# Designing an antibody Fv against a Porphyromonas helix-turn-helix domain-containing protein

Target sequence: MTAQEIQQEIGRLREEQKITKYKVIKDGVMSSTTAITNFESGAQTAQITTIERYLDYLGYKLEVVPQ

Starting heavy (HC) and light (LC) chains, each numbered sequentially: VH: QVQLVQSGAEVKKPGSSVKVSCKASGGTLSDLVIGWVRQAPGQGLEWVGSVFPALGTTNYARKFQGRVTITADKSSNIAYMELTSLRFEDTAVYYCARPRSIRIGNFLIVLKDALDVWGQGTTVTVSS VL: QSALTQPPSASGSPGQSVTISCTGTYNDVGGRGRVSWYQQHAGKVPKLMIFEVSRRASGVPDRFSGSKSGNTASLTVSGLQAEDEADYYCSSFDYSLDAVVFGGGTKLTVL

Folding the sequences together gives this model.
């Protein structure tokens, strides 16, 4: 659930920065437009490393807040 | 809304140390990253380093490694920057600031460089 | 020395546009580094104006805009007003240094 929300937020951040899905592929972050669409929908929980890589590409760091 | 309030001006001798405080209000330090930036008189901005108070993890600019310690006390909601072996060129205004972040569950998504809330600054003068 | 290169000064007349450049390398501006811009009036703390290259911070007028091309980011201030007279700093994250880097600053004068 939290990972899905982060994946959806990544989609919003990419759009806010005006980065096309093609640019994401060209820059080697994701493999295809379909992979990006599925990732950003949050339908399937992605690996934490993929979330971190995409966030890093967008200029963000992921930090864990202990409970 | 988060505000950052810093300790008062310091006059120090070369070779001594200074510890500047940065108190957060309107939010909890555990939800923030605290960065430190300095500005020498008539000069530009220079990155010192940062702390993530929730984990105590730090990142120091290479220029300051070995002389700077950045810490946080979550119970008092205060972050600190300590600079040792002071030199005349350390005379500057020292700011704490936070990068923009988005809280989602138990994660923060933190911008690496965009500092949207700044403390008022602390003037440190190194003089003999 | 500042890691990002800005012109030391810029000027324009009221109502005109001025563009301030910020040149880095592929480790920051030219690569994955996002760019932020700060305004600092004399004796005041810096204020975030633009982040993520082109996004305006809350309360910043739309006459402030940002862009980047290659290793150079640009801040454009259109419809210049006297209150825009200030120092402007760019910043980016440098992925090789794992640290924030700043430009040397540009003093903007409104004539």
């Amino acid at each position: 659930m939290t990972a899905q929300e982060i994946q959806q937020e990544i989609g919003r951040l990419r759009e806010e920065q005006k980065i096309t899905k093609y640019k994401v592929i060209k820059d080697g972050v994701m493999s295809s437009t379909t992979a990006i669409t599925n990732f950003e929908s949050g339908a399937q929980t992605a690996q934490i490393t993929t979330i971190e890589r995409y966030l890093d590409y967008l200029g963000y760091k992921l930090e864990v807040v202990p409970q | 809304q988060v505000q950052l309030v810093q300790s008062g001006a310091e006059v120090k001798k070369p070779g001594s140390s200074v510890k500047v405080s940065c108190k957060a209000s309107g939010g909890t330090l555990s939800d923030l990253v605290i960065g430190w930036v300095r500005q020498a008189p008539g000069q530009g901005l220079e990155w010192v380093g940062s702390v993530f108070p929730a984990l105590g993890t730090t990142n120091y600019a290479r220029k300051f490694q070995g002389r700077v310690t950045i810490t946080a006390d979550k119970s008092s909601n205060i972050a600190y920057m300590e600079l040792t072996s002071l030199r005349f060129e350390d005379t500057a205004v020292y700011y704490c600031a936070r990068p923009r972040s988005i809280r989602i569950g138990n994660f923060l998504i933190v911008l690496k460089d965009a500092l949207d809330v700044w403390g008022q600054g602390t003037t440190v003068t190194v003089s003999s | 020395q500042s890691a990002l290169t800005q012109p030391p000064s810029a000027s324009g007349s009221p109502g005109q546009s001025v563009t301030i450049s910020c040149t880095g390398t592929y480790n920051d501006v030219g690569g994955r580094g996002r760019v932020s811009w700060y305004q600092q009036h004399a004796g005041k703390v810096p204020k975030l104006m633009i982040f993520e290259v082109s996004r305006r911070a809350s309360g910043v007028p739309d006459r402030f805009s940002g862009s980047k091309s290659g290793n150079t980011a640009s801040l454009t201030v259109s419809g210049l007003q006297a209150e825009d007279e200030a120092d402007y700093y760019c910043s980016s994250f440098d992925y090789s240094l794992d640290a924030v880097v700043f430009g040397g600053g540009t003093k903007l004068t409104v004539l």

All structures and binding outcomes here come from computer predictions, not measurements.

## Candidate 1

Is there any binding penalty from LC Arg32→Phe? None is predicted, and no bonus either. This CDR-L1 arginine forms a salt bridge with target Asp56, whereas phenylalanine packs against target Asp27 and Tyr57. HC Asn106 also gains contact with target Gln67. The new contacts may offset the lost charge pair. The starting design remains the current lead.

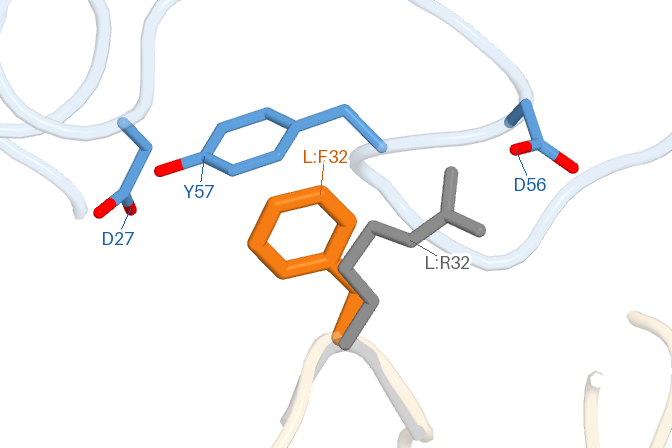
LC Arg32→Phe near target Asp27, Asp56 and Tyr57, with the old side chain gray, the new one orange and target residues blue. Only one of the repeated predictions is pictured each time, with dashes for its possible hydrogen bonds; the discussion ignores those that don't recur across predictions.

## Candidate 2

Does HC Arg103→Met/Ile104→Lys/Asn106→Ser weaken or strengthen the grip? It weakens the predicted grip and is dropped. In CDR-H3, Met103 and Ser106 preserve the contacts with target Val65. Ile104 lies against the target's helical Glu5, Ile6 and Glu9; lysine keeps only Glu9, forming a salt bridge but approaching the like-charged target Arg12. Lost packing and repulsion could hurt, though no mutation is isolated here.

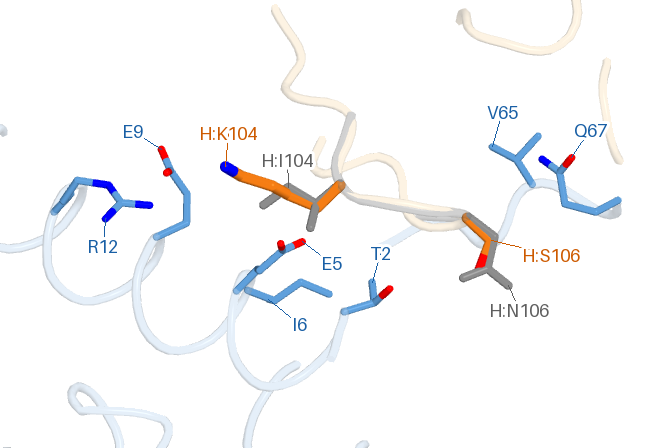
HC Ile104→Lys/Asn106→Ser with target Glu5, Ile6, Glu9, Arg12 and Val65.

## Candidate 3

If the binder carried HC Asn106→Leu, would it bind more strongly? No, predicted binding weakens, so asparagine stays. Both residues make a backbone hydrogen bond with target Val65, and HC Leu111 even gains contact with target Gly59. The contacts leave this loss unexplained.

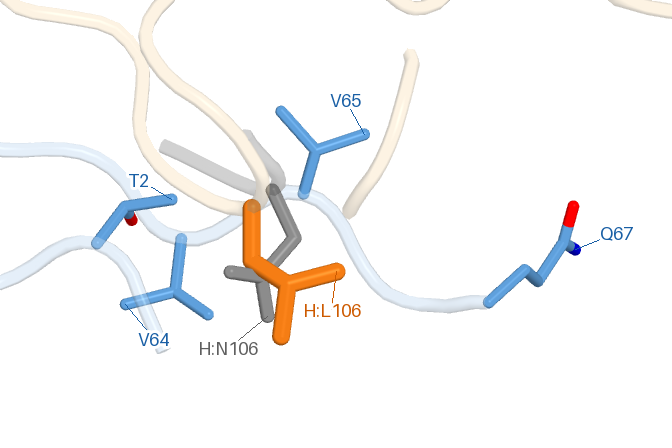
HC Asn106→Leu with target Val64, Val65 and Gln67.

## Candidate 4

Should HC Leu32→Met/LC Arg32→Gln/LC Arg34→Lys be avoided? No, it boosts predicted binding and becomes the current lead. HC position 32, in CDR-H1, has no lasting target contact with either residue. LC Gln32 gives up the salt bridge and only grazes target Asp56 and Tyr57.

LC Lys34 keeps arginine's hydrogen bonds to target Gln17 and the Tyr57 backbone, and its packing shifts from Gln17 and Leu58 to Leu58 and Gly59. HC Asn106 also settles against target Gln67. The slimmer lysine may fit better, but the credit belongs to all three mutations together.

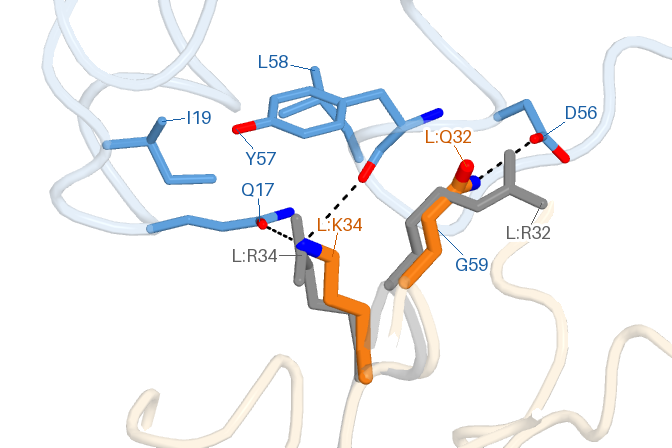
LC Arg32→Gln/Arg34→Lys with target Gln17, Asp56, Tyr57, Leu58 and Gly59.

## Candidate 5

Does HC Phe52→Asn/LC Glu52→Phe/LC Arg55→Ser carry a penalty? The prediction shows neither penalty nor bonus, and the current lead stands. In CDR-H2, Asn52 trades packing on target Glu63 and Val64 for a hydrogen bond to Glu63. In CDR-L2, Phe52 still rests on target Gln17 and Tyr60 but loses the hydrogen bond to Tyr60, while Ser55 abandons the salt bridge to target Glu16. HC Arg100 pairs with Glu16 instead, perhaps compensating.

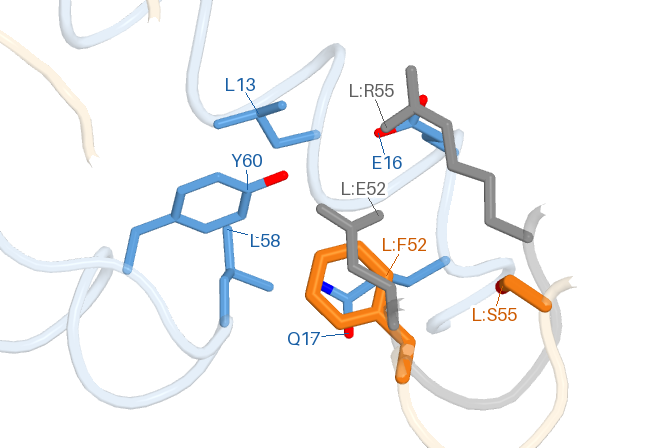
LC Glu52→Phe/Arg55→Ser with target Glu16, Gln17 and Tyr60.

## Candidate 6

Does HC Arg103→Met loosen or tighten the hold? Neither: the modelled hold is essentially unchanged, and arginine stays. Both long side chains lie against target Val65, so the charge seems dispensable. This suggests that candidate 2 suffered from its other mutations.

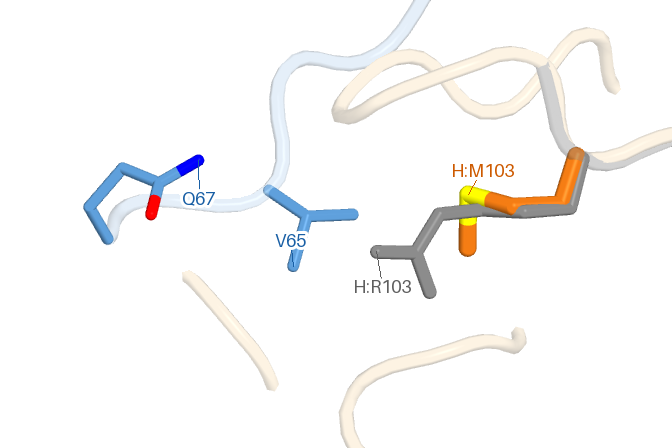
HC Arg103→Met with target Val65 and Gln67.

## Candidate 7

Would binding get stronger with HC Ile104→Tyr? No, it is expected to stay about the same, so isoleucine is kept. Tyrosine covers the same target residues, Glu5, Ile6 and Glu9, and adds a hydrogen bond to Glu9. Covering this helical patch may matter more than bonding to it.

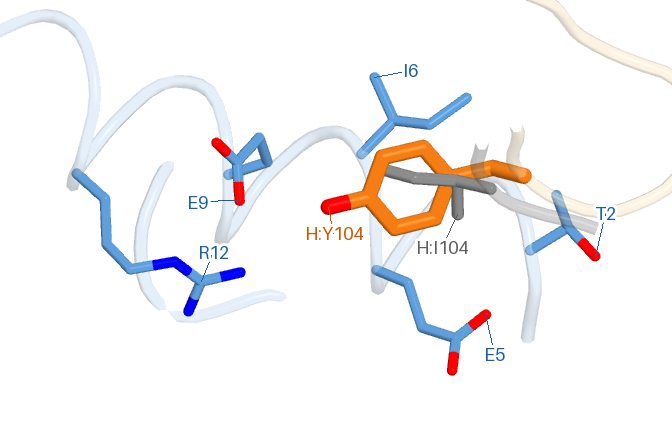
HC Ile104→Tyr with target Glu5, Ile6 and Glu9.

## Candidate 8

Should HC Leu108→Tyr be avoided? Yes, predicted binding drops sharply, and leucine stays. Tyrosine preserves the backbone hydrogen bond to Glu63 in the target's strand and packs against target Val65. However, HC Arg103 loses Val65, HC Asn106 loses target Gln67, and LC Glu52 sits close to the like-charged target Glu16. The bulky ring may displace its CDR-H3 neighbors.

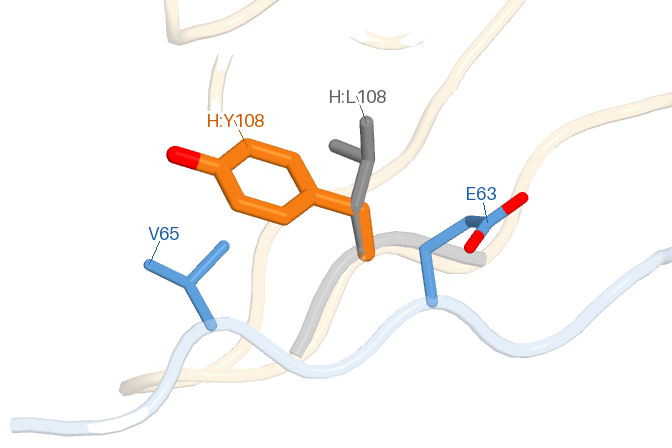
HC Leu108→Tyr with target Glu63 and Val65.

## Candidate 9

Is there a binding cost to HC Lys112→Tyr? Yes, a penalty is predicted, so lysine is retained. It forms a salt bridge with target Asp56 and a backbone hydrogen bond with Gly59, and packs along Gly59, Tyr60 and Lys61. Tyrosine keeps only the Lys61 contact and adds a hydrogen bond to target Glu63, apparently too little to replace those anchors.

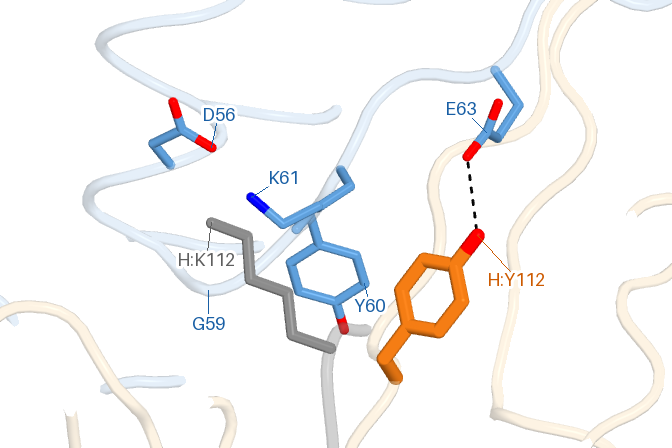
HC Lys112→Tyr with target Asp56, Gly59, Tyr60, Lys61 and Glu63.

## Candidate 10

Is the grip weaker or stronger with HC Gly105→Asp? Neither, according to the prediction, and the current lead is unchanged. This CDR-H3 glycine only brushes target Thr2. Aspartate packs against it and forms a hydrogen bond, but brings negative charge near target Glu5. The effects may cancel.

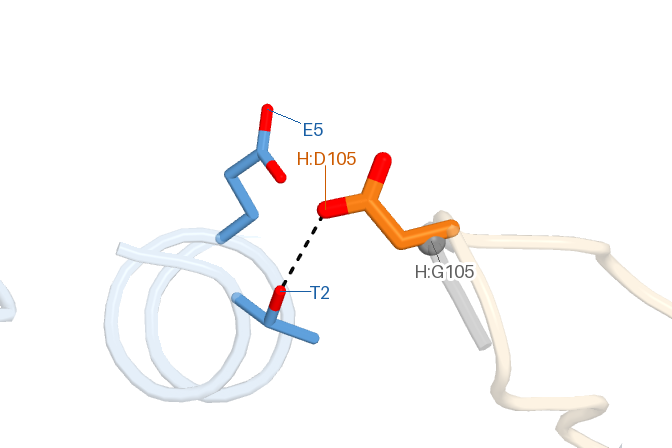
HC Gly105→Asp with target Thr2 and Glu5.

## Candidate 11

If the binder carried LC Tyr95→Leu, would binding improve? No, it is predicted to weaken, and tyrosine stays. This CDR-L3 residue packs against target Asp56 and hydrogen-bonds to its backbone. Leucine, shorter and without a hydroxyl, makes no stable contact, and HC Lys112 loses its packing on target Lys61. Both reach and polarity probably count here.

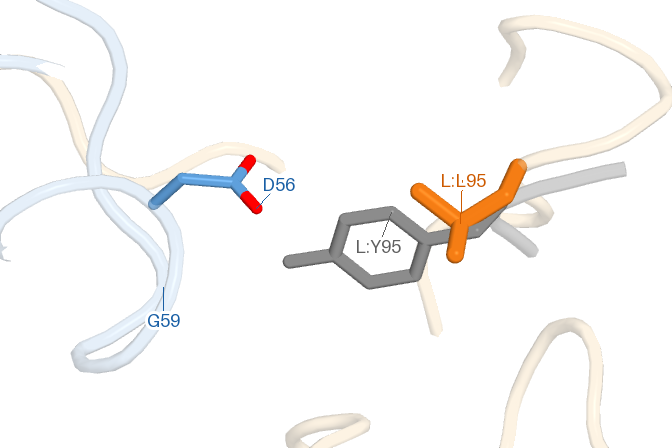
LC Tyr95→Leu with target Asp56 and Gly59.

## Candidate 12

Should HC Phe52→Tyr/Ala54→Gln/Asn106→Ile be avoided? Yes, predicted binding falls steeply, and the candidate is discarded. In the current lead, CDR-H2 Phe52 rests on target Glu63 and Val64, Ala54 skims Val65 and Pro66, and CDR-H3 Asn106 contacts Val65 and Gln67. The mutant cannot be placed reliably on the target, so its contacts offer no explanation. Ile106 echoes the unfavorable leucine of candidate 3, but any of the three could contribute.

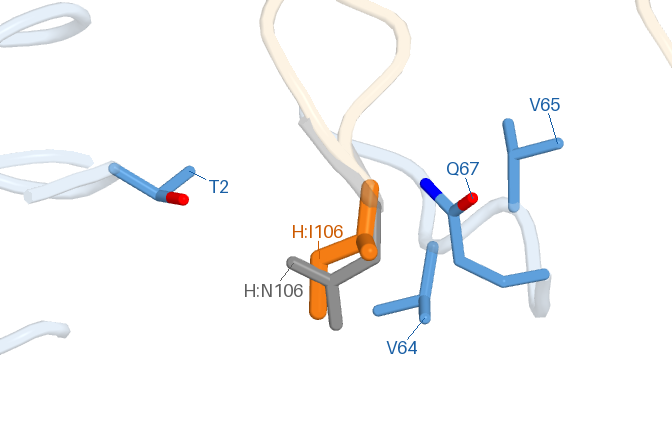
HC Asn106→Ile with target Val64, Val65 and Gln67.

## Candidate 13

Any penalty from HC Ile104→Tyr/HC Leu108→Val/LC Lys34→Gln? Yes, a large predicted one, so the current lead stands. HC Tyr104 repeats its contacts from candidate 7, and HC Val108 keeps the backbone hydrogen bond to target Glu63. LC Gln34 still bonds to target Gln17, but loses Gly59 and shifts its other hydrogen bond from the Tyr57 backbone to that of Leu58. Since Tyr104 alone is neutral, suspicion falls on the shorter, branched valine, the uncharged glutamine, or the combination.

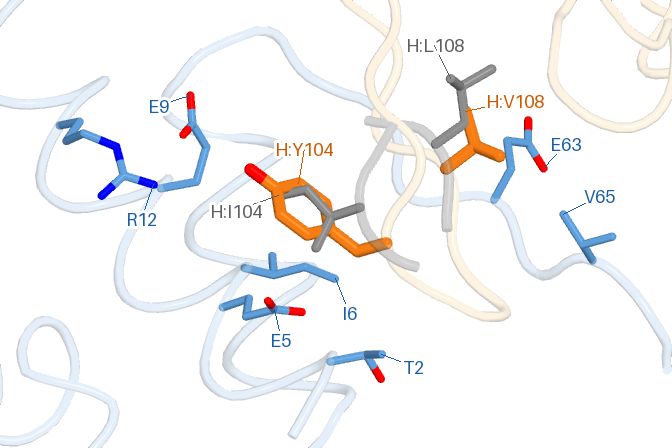
HC Ile104→Tyr/Leu108→Val with target Glu5, Ile6, Glu9, Glu63 and Val65.

## Candidate 14

Does HC Ser30→Thr weaken or strengthen binding? Neither: computed binding is about level, and serine stays. Both CDR-H1 residues make only glancing contact with target Val65, so the extra methyl probably has little to act on. HC Asn106 loses target Gln67 without evident cost.

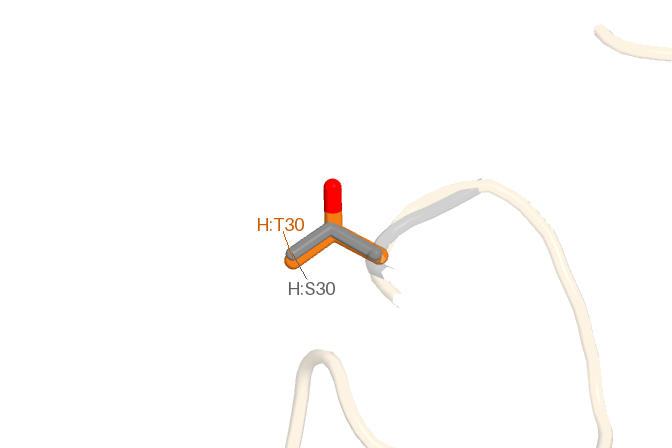
HC Ser30→Thr, with no target residue near enough to be drawn.

## Candidate 15

Would LC Gln32→His make binding stronger? No, predicted binding stays about the same, so glutamine is kept. Histidine replaces light contact with target Asp56 and Tyr57 by packing on Tyr57, while HC Asn106 again loses target Gln67. As in candidate 1, a ring here brings no clear advantage.

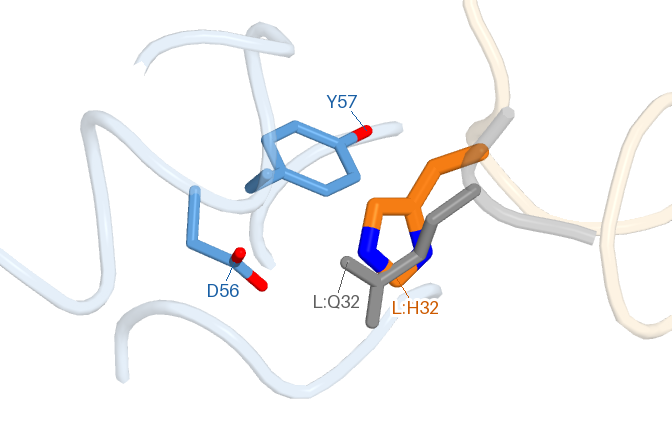
LC Gln32→His with target Asp56 and Tyr57.

## Candidate 16

Should HC Leu111→Asn be avoided? No, it boosts predicted binding and becomes the current lead. This CDR-H3 leucine only packs against target Tyr60; asparagine keeps that packing and adds a hydrogen bond to it. LC Tyr95 also gains a hydrogen bond to the target Asp56 side chain. A compact amide seems to suit this spot by offering both contact and a polar partner.

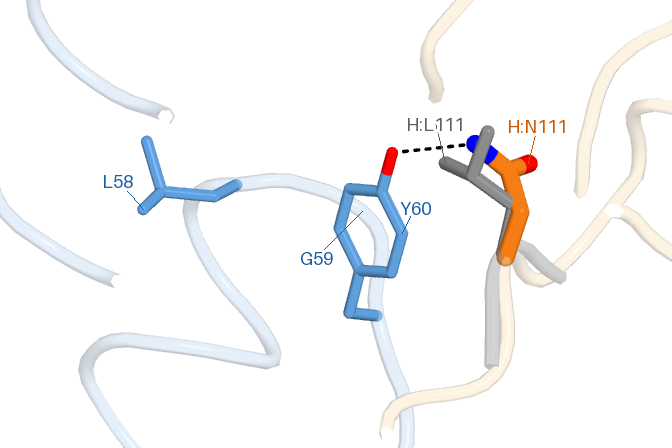
HC Leu111→Asn with target Leu58, Gly59 and Tyr60.

## Candidate 17

Is there any penalty from HC Phe52→Pro? None is predicted, nor any bonus, so phenylalanine stays. Proline gives up packing on target Glu63 and Val64, only grazing Glu63. Elsewhere, LC Gln32 loses a hydrogen bond to target Asp56, while HC Ile109 gains target Glu9 and HC Val110 gains Glu63. Such shifts may balance out, and the ring appears dispensable, as in candidate 5.

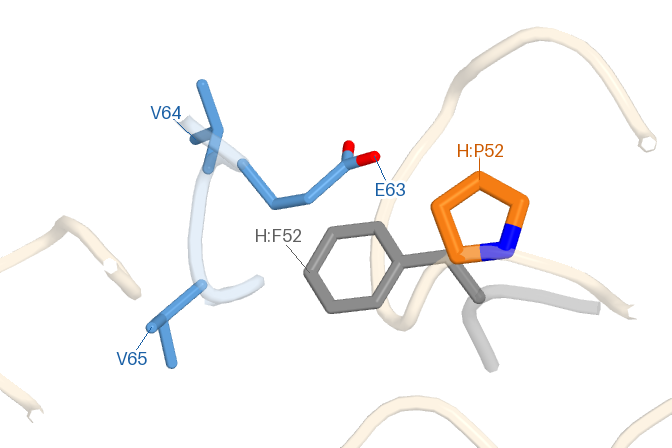
HC Phe52→Pro with target Glu63, Val64 and Val65.

## The best design

Candidate 16 is the best overall, combining HC Leu32→Met/Leu111→Asn with LC Arg32→Gln/Arg34→Lys. Its interface is modelled confidently, and its predicted binding is far better than that of the starting design.

Final sequences: VH: QVQLVQSGAEVKKPGSSVKVSCKASGGTLSDMVIGWVRQAPGQGLEWVGSVFPALGTTNYARKFQGRVTITADKSSNIAYMELTSLRFEDTAVYYCARPRSIRIGNFLIVNKDALDVWGQGTTVTVSS VL: QSALTQPPSASGSPGQSVTISCTGTYNDVGGQGKVSWYQQHAGKVPKLMIFEVSRRASGVPDRFSGSKSGNTASLTVSGLQAEDEADYYCSSFDYSLDAVVFGGGTKLTVL

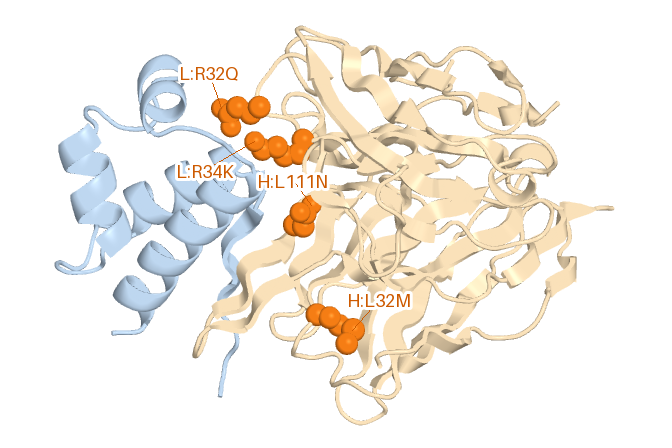
The final complex, with the target pale blue, the binder pale orange and side chains that differ from the start as orange spheres.

## What this target wants from a binder

The predictions favor a CDR-H3 that runs along the target's strand, with HC positions 106, 108, 110 and 112 making backbone hydrogen bonds to target Val65, Glu63, Lys61 and Gly59. Hydrophobic HC Ile104, Phe107 and Ile109 gather around target Ile6, although Phe107 and Ile109 are never varied.

They also favor polar partners around target Asp56 to Tyr60: a positive HC Lys112 and a hydroxyl-bearing LC Tyr95 for Asp56, and a small amide, HC Asn111, for Tyr60. LC Lys34 bridges target Gln17 and the Tyr57 backbone, though its benefit is seen only in combination. HC positions 30, 52, 103 and 105 and LC position 32 appear tolerant, and tyrosine can replace HC Ile104.

The predictions argue against leucine in place of HC Asn106 or LC Tyr95, and against tyrosine in place of HC Lys112 or, especially, HC Leu108. HC Lys104, Ile106 and Val108 and LC Gln34 deserve caution, but appear only alongside other mutations.